Scientist: The target is a bacterial addiction module toxin of the HicA family: MAPRTFDRDLRDLLQAAGCRMIRQGKGSHEIWTSPAGGTSFAVPVGIASRHTANAILKQAGLKKAF

The starting nanobody, numbered sequentially along its chain, is: QVQLQESGGGLVQAGGSLRLSCAASGSIDSIYISGWYRQAPGKEREFVAAILSDDRINYADSVKGRFTISRDNAKNTVYLQMNSLKPEDTAVYYCAVYGPNDARRIYWGQGTQVTVSS

Predicted structure:
């Protein structure tokens, strides 16, 4: 059984907040943008740590959720 | 399980107003995000507006200044006041919620049709 990641949970939350993926970045990273905010941020594949997931939320201008 | 019921859609002339409602029931403690989304025929579903858990509000650029999202926590209901409606606002409008904390998923309503005629 594959290890559990935050990949789907984080992306669902980002989409719910109005964020969207705007392009594929280098390696396994996706580049996302926030409607609130103007800067883009990277979202990796294979997010195993809640701390990594919450750090990405902070970059998106969102409160931690994990 | 969370159940969402949208209402308030309909046919309206350009320049008019509508107010959409979304009542939530079921296991609704600690909703993290409540929002509105829309899908026009042949297009992908797009973000319209959301209220975050800290009461900050996000709007899509296309609706800023015309639409207002609000919430009545006592009724577990979120609203979308839609003013200065344009034909390009025509779509099925969906309510959605993210959370509670342990759910970590989006729950979608069935949608309500909004049609804006010129």
């Amino acid at each position: 059984m594959a290890p559990r990641t935050f990949d789907r949970d984080l992306r669902d939350l980002l989409q719910a907040a109005g964020c969207r993926m705007i392009r594929q970045g280098k390696g396994s990273h996706e580049i996302w943008t926030s409607p609130a905010g103007g800067t883009s941020f990277a979202v990796p594949v294979g997010i195993a740590s809640r701390h990594t997931a919450n750090a990405i939320l902070k970059q998106a201008g969102l409160k931690k959720a994990f | 399980q969370v159940q969402l019921q949208e209402s308030g859609g309909g046919l309206v002339q350009a320049g008019g107003s509508l107010r959409l409602s979304c009542a939530a029931s079921g296991s609704i403690d600690s909703i993290y995000i409540s929002g509105w989304y829309r899908q026009a025929p042949g297009k992908e579903r797009e973000f319209v507006a959301a209220i975050l858990s800290d009461d900050r509000i996000n709007y899509a650029d296309s609706v800023k200044g015309r639409f207002t999202i609000s919430r009545d926590n006592a009724k577990n209901t979120v609203y979308l006041q839609m003013n200065s409606l344009k034909p390009e606002d025509t779509a099925v409008y969906y309510c959605a919620v993210y959370g509670p904390n342990d759910a970590r998923r989006i729950y979608w309503g069935q949608g309500t049709q909004v049609t804006v005629s010129s």

Colleague: All structures and binding effects here are computed predictions, not measurements.

Scientist: If the binder carried p.Ile33Asn, would its predicted binding get stronger?

Colleague: No, it would weaken sharply. Ile33, in CDR1, rests against the target's helical residues Leu13, Ala16 and Ala17. With asparagine, no reliable complex emerges. A polar amide probably suits that nonpolar patch poorly, since it would shed water without finding good hydrogen-bond partners.

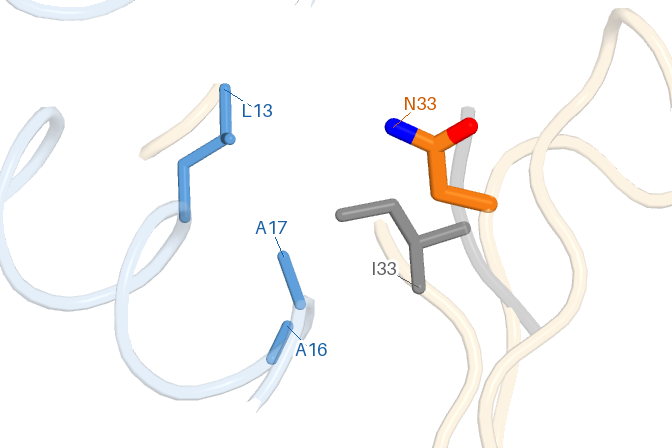
The mutation p.Ile33Asn, overlaid on the earlier pose near target Leu13, Ala16 and Ala17, with the old side chain gray, the new one orange and target residues blue. Throughout, dashed lines are the polar contacts of just the one model drawn; the text counts only contacts that most of the models share.

Scientist: Describe the change in predicted affinity from p.Ala103Pro, in CDR3.

Colleague: Predicted affinity rises, so this becomes the parent. Alanine has no lasting contact, whereas proline meets the target's Ala65. Its ring adds nonpolar surface and may stiffen the loop. The gain comes even though the binder's Tyr98 loses its hydrogen bond to the backbone of target Asp9.

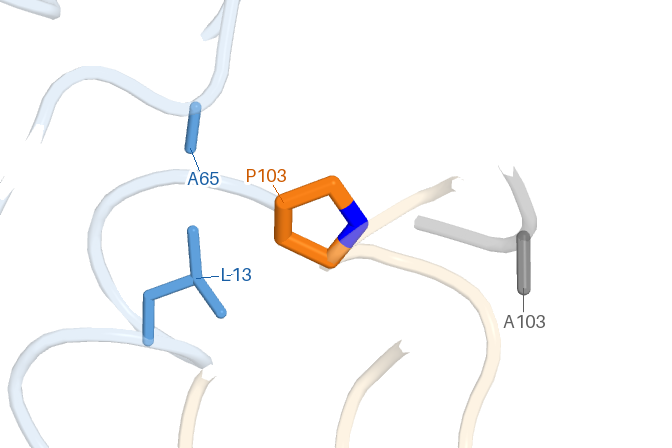
The mutation p.Ala103Pro in the new pose, with target Leu13 and Ala65.

Scientist: What would you expect from p.Tyr98Phe, also in CDR3?

Colleague: Expect roughly unchanged binding, and the parent stays. Both rings lie against the target's Leu13 and Ala16, so the hydroxyl seems dispensable. The binder's Arg104 loses its salt bridge to target Asp9, with no evident net cost.

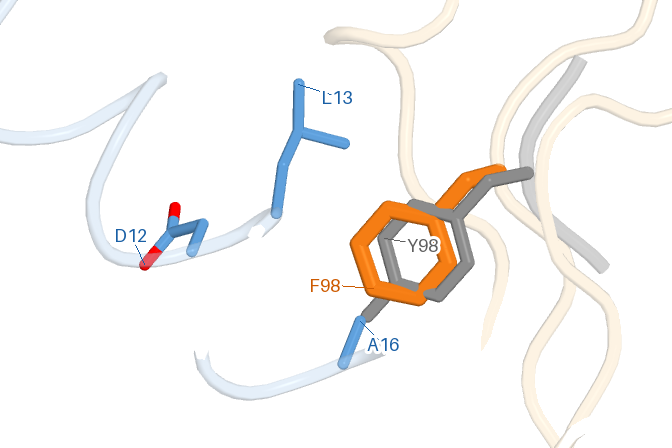
The mutation p.Tyr98Phe, with target Asp12, Leu13 and Ala16.

Scientist: Which direction does binding move with p.Ile33Val?

Colleague: Downward, in the prediction, so isoleucine stays. Valine touches the same target residues, Ala16 and Ala17, but is one carbon shorter. Neighbouring contacts rearrange, with the binder's Phe47 and Tyr98 both leaving Ala16. Being nonpolar is apparently not enough here, and size may matter too.

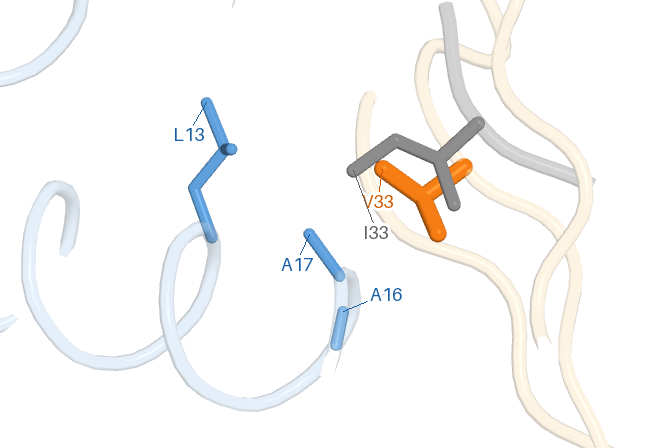
The mutation p.Ile33Val, with target Leu13, Ala16 and Ala17.

Scientist: Would p.Tyr98Gln strengthen predicted binding?

Colleague: No, it would stay about the same, and the parent is kept. Glutamine still reaches the target's Leu13 but gives up Ala16. The binder's Ile106 picks up both, perhaps compensating, while its Tyr32 loses contacts. Position 98 does not seem to need a ring.

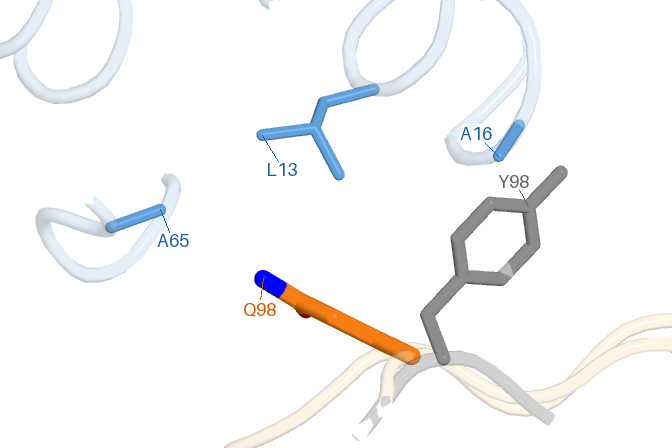
The mutation p.Tyr98Gln, with target Leu13, Ala16 and Ala65.

Scientist: How does predicted affinity respond to p.Pro103Glu?

Colleague: It falls, so proline stays. Glutamate loses the contact with target Ala65, forms no stable replacement, and the binder shifts position. A flexible, charged side chain is probably a poor substitute for a compact ring beside that methyl group.

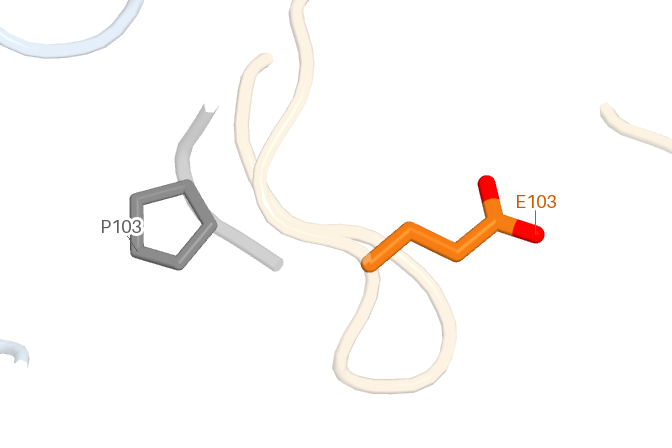
The mutation p.Pro103Glu in the new pose, with no target residue near enough to be drawn.

Scientist: What would you expect from p.Leu52Ile, in CDR2?

Colleague: Expect stronger binding, probably, and this is the new parent. Both isomers touch the target's Ala17 and Leu62, but isoleucine branches closer to the backbone. The binder's Tyr32 and Ile33 now reach Leu62 too, with Ile33 leaving Ala16 and Ala17. The changed shape may let these side chains gather more snugly around Leu62.

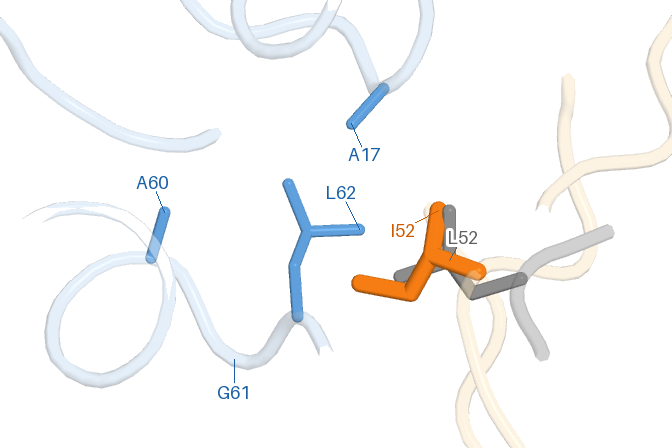
The mutation p.Leu52Ile, with target Ala17, Ala60, Gly61 and Leu62.

Scientist: Which way does binding go with p.Asn58Asp, also in CDR2?

Colleague: Steeply downward in the prediction, so it is dropped. Asn58 hydrogen-bonds to the backbone of target Ala17 and sits against Pro35. With aspartate, no dependable binding arrangement is found. Asparagine can donate a hydrogen bond to a backbone carbonyl, while charged aspartate cannot, which likely explains why such similar shapes fare so differently.

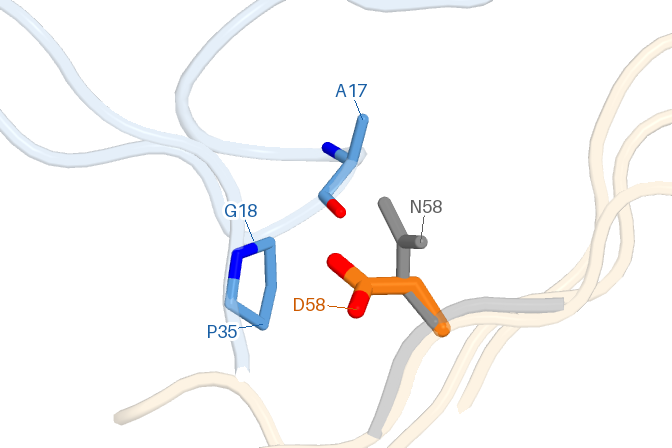
The mutation p.Asn58Asp, overlaid on the earlier pose near target Ala17, Gly18 and Pro35.

Scientist: If the binder carried p.Ile33Tyr, would it be predicted to bind more tightly?

Colleague: No, far more weakly, and the parent stands. Ile33 now leans on the target's Leu62, and tyrosine leaves the placement of the binder uncertain. The large ring may not fit the space between that leucine and the target's helix.

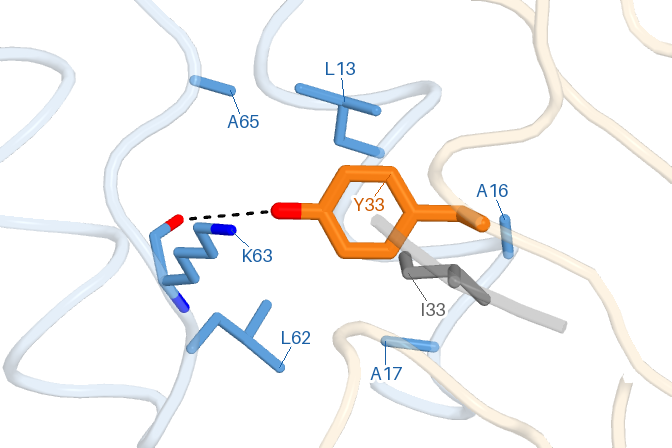
The mutation p.Ile33Tyr, with target residues including Leu13, Ala16, Ala17 and Leu62.

Scientist: Describe the change in predicted affinity from p.Ile33Asn on the current parent.

Colleague: It falls steeply again, so isoleucine remains. Its partner is now target Leu62, yet asparagine still yields no trustworthy complex. The surroundings are nonpolar in both parents, which probably accounts for the repeated result.

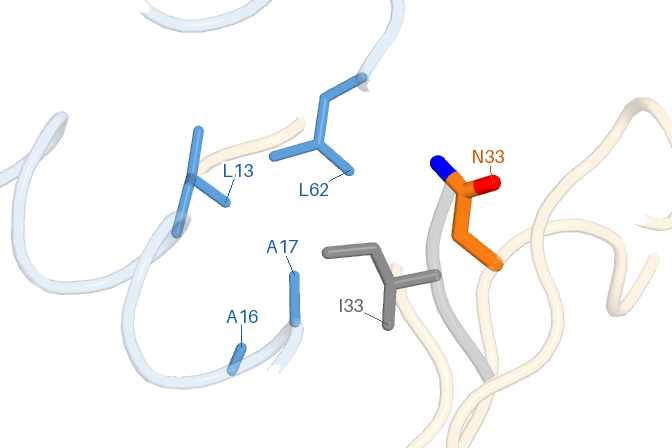
The mutation p.Ile33Asn, overlaid on the parent's pose near target Leu13, Ala16, Ala17 and Leu62.

Scientist: What would you expect from p.Ser53Asp, in CDR2?

Colleague: Expect much weaker binding, so serine stays. Serine only grazes the target's Gly61, while aspartate forms a salt bridge with its Lys63. However, the binder moves: its Tyr32 and Ile33 leave Leu62, and Tyr32 also stops leaning on Lys63. An exposed charge pair probably cannot repay that lost packing.

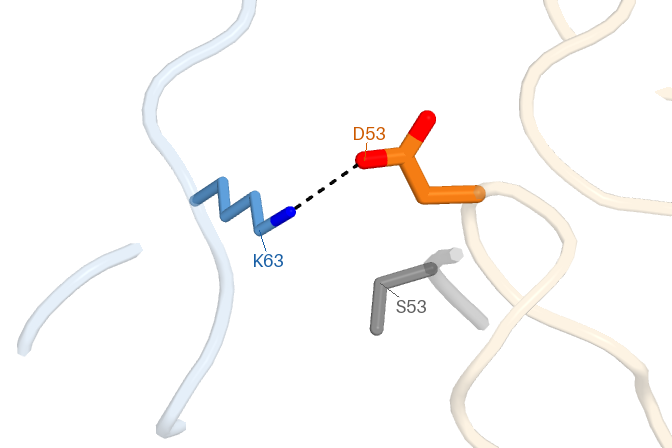
The mutation p.Ser53Asp in the new pose, with target Lys63.

Scientist: Which direction does binding move with p.Arg56Gln, in the same loop?

Colleague: Far downward, as modelled, and the parent is retained. Arginine lies against the target's Gly61, whereas glutamine hydrogen-bonds to that residue's backbone. Again the binder's Tyr32 and Ile33 come off Leu62. That may outweigh the new bond, though removing the positive charge could also matter.

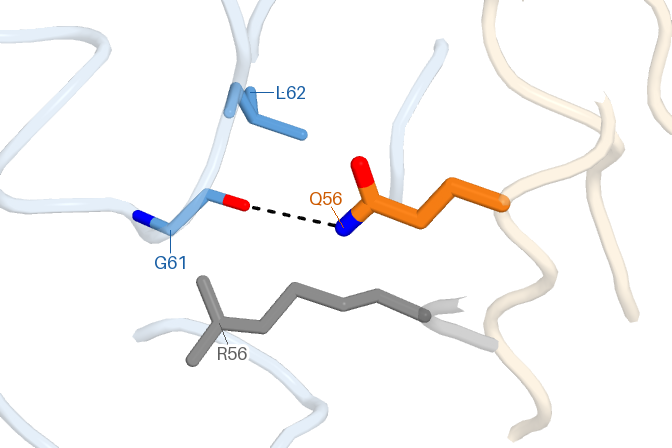
The mutation p.Arg56Gln, with target Gly61 and Leu62.

Scientist: Would p.Ser53Ala make predicted binding stronger?

Colleague: No, it would stay about level, so the parent is unchanged. The faint touch on target Gly61 disappears, as does the contact between the binder's Tyr32 and target Leu62. The serine hydroxyl seems to add little, and losing that Tyr32 contact is evidently tolerable.

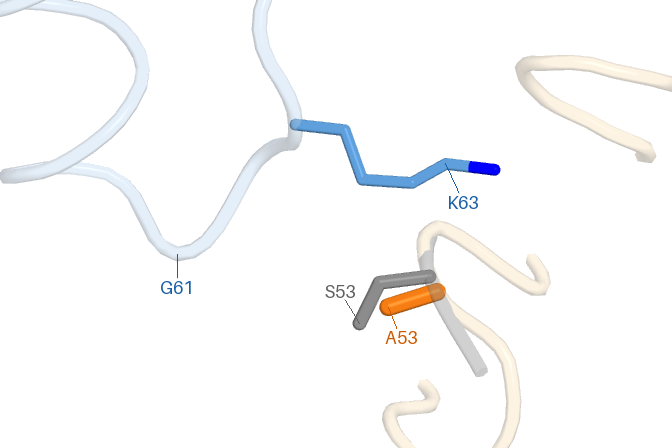
The mutation p.Ser53Ala, with target Gly61 and Lys63.

Scientist: What happens to predicted affinity with p.Tyr98His?

Colleague: It holds steady, and tyrosine is kept. The smaller, more polar ring covers the target's Leu13 and Ala16 as tyrosine does. Together with phenylalanine and glutamine, this suggests a tolerant position where several fairly large side chains will serve.

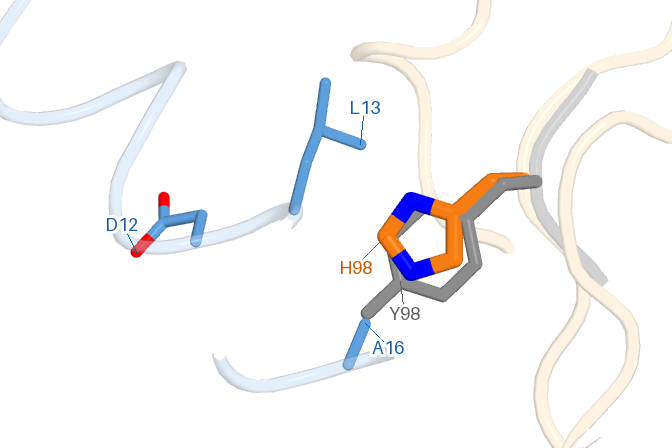
The mutation p.Tyr98His, with target Asp12, Leu13 and Ala16.

Scientist: What would you expect from p.Ile33Val on this parent?

Colleague: Expect much weaker binding, so it is set aside. Valine touches the target's Ala16 and Ala17 in place of Leu62. The binder resettles, its Tyr32 leaving Leu62 and its Pro103 leaving Ala65. Isoleucine's extra carbon plausibly helps hold the arrangement together.

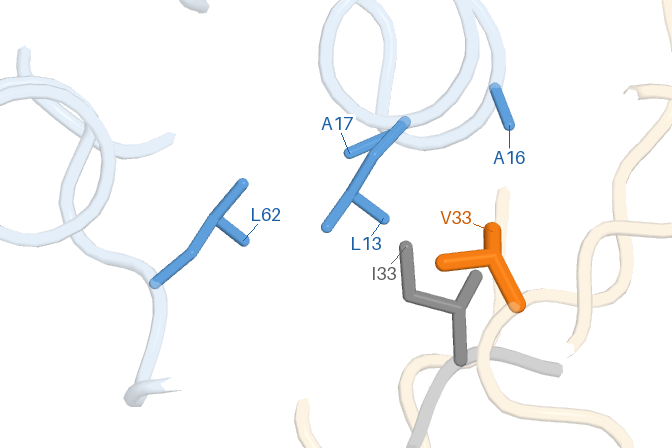
The mutation p.Ile33Val, with target Leu13, Ala16, Ala17 and Leu62.

Scientist: Where does p.Pro103Gln take binding?

Colleague: Sharply downward in the prediction, so proline remains. Glutamine loses the target's Ala65, and the binder shifts, pulling its Tyr32 and Ile33 off Leu62. Since glutamine is neutral, charge alone is unlikely to explain the earlier glutamate result. Alanine, glutamate and glutamine all lack proline's ring and its backbone restraint.

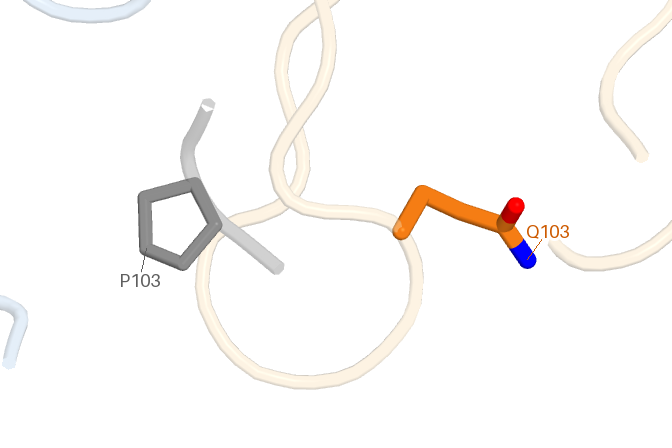
The mutation p.Pro103Gln in the new pose, where no target residue lies close enough to be drawn.

Scientist: If the binder carried p.Ile106Gln, in CDR3, would predicted binding get stronger?

Colleague: Yes, it would, and this becomes the parent. Neither the parent's isoleucine nor the glutamine keeps a steady hold on the target, so contacts do not explain the gain. A polar side chain may simply be more comfortable at this edge, near the target's Asp12.

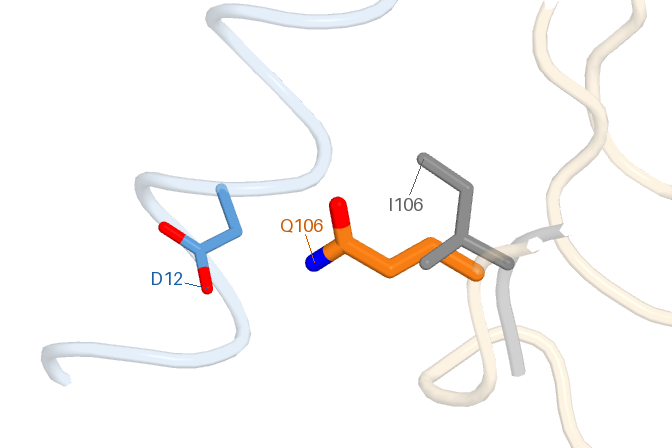
The mutation p.Ile106Gln, with target Asp12.

Scientist: Describe the change in predicted affinity from p.Tyr32Trp, in CDR1.

Colleague: Predicted affinity falls, so tyrosine stays. Tyr32 touches the target's Leu13, Lys63 and Ala65 and hydrogen-bonds to the Lys63 backbone. Tryptophan keeps the packing against Lys63 and Ala65, but loses Leu13 and bonds to the Lys64 backbone instead. Tyrosine's shape seems better at spanning helix and loop.

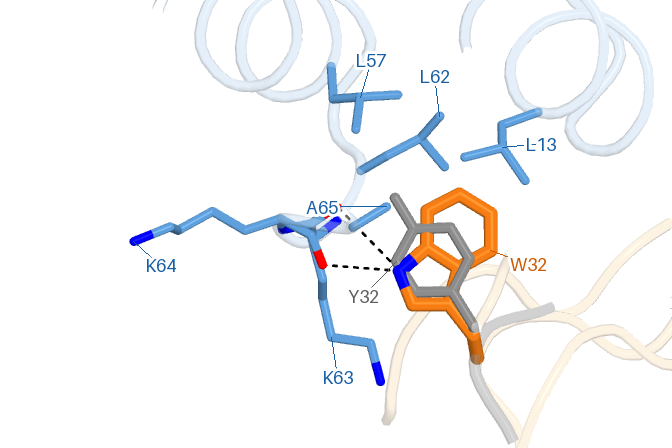
The mutation p.Tyr32Trp, with target residues including Leu13, Lys63, Lys64 and Ala65.

Scientist: What would you expect from p.Gln106Leu?

Colleague: Expect much weaker binding, so glutamine is kept. Leucine gains a contact with target Asp12, but the binder's Ile33 loses Leu62, Tyr98 loses Ala16 and Pro103 loses Ala65. Setting a greasy side chain against a charged residue seems a poor trade. Both nonpolar residues tried here trail glutamine.

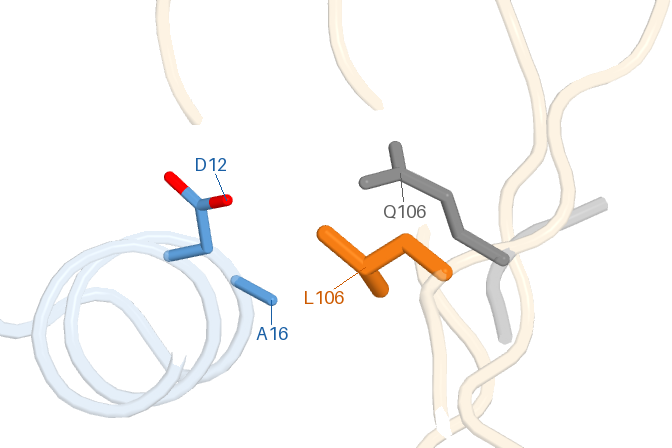
The mutation p.Gln106Leu, with target Asp12 and Ala16.

Scientist: Which design comes out best overall?

Colleague: The one combining p.Leu52Ile, p.Ala103Pro and p.Ile106Gln, which is predicted to bind far better than the start, with a confidently modelled interface. Its sequence is: QVQLQESGGGLVQAGGSLRLSCAASGSIDSIYISGWYRQAPGKEREFVAAIISDDRINYADSVKGRFTISRDNAKNTVYLQMNSLKPEDTAVYYCAVYGPNDPRRQYWGQGTQVTVSS

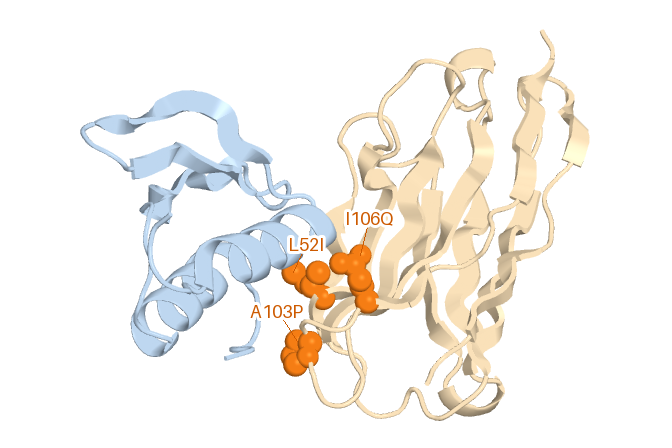
The whole final complex, with the target pale blue, the binder pale orange and the side chains that differ from the start as orange spheres.

Scientist: What does this target want from a binder?

Colleague: The predictions favor closely fitted nonpolar packing on the target's Leu13, Ala16, Ala17, Leu62 and Ala65, supported by hydrogen bonds to its backbone. On the binder, that means isoleucine at 33 and 52, tyrosine at 32, proline at 103 and asparagine's donor group at 58. Framework Tyr37 and Phe47 also meet the target around Ala16 and Ala17, and Arg104 pairs with its Asp9, though none of the three is varied.

Binder position 98 tolerates several side chains, 53 accepts serine or alanine, and 106 does best with polar glutamine. Arginine is favored over glutamine at 56, although it has no steady contact in the final model.

The predictions argue against smaller, bulkier or polar replacements at 33, tryptophan at 32, aspartate at 53 or 58, flexible polar residues at 103 and leucine at 106. They also discourage gaining one salt bridge or hydrogen bond at the expense of the packing around the target's Leu62.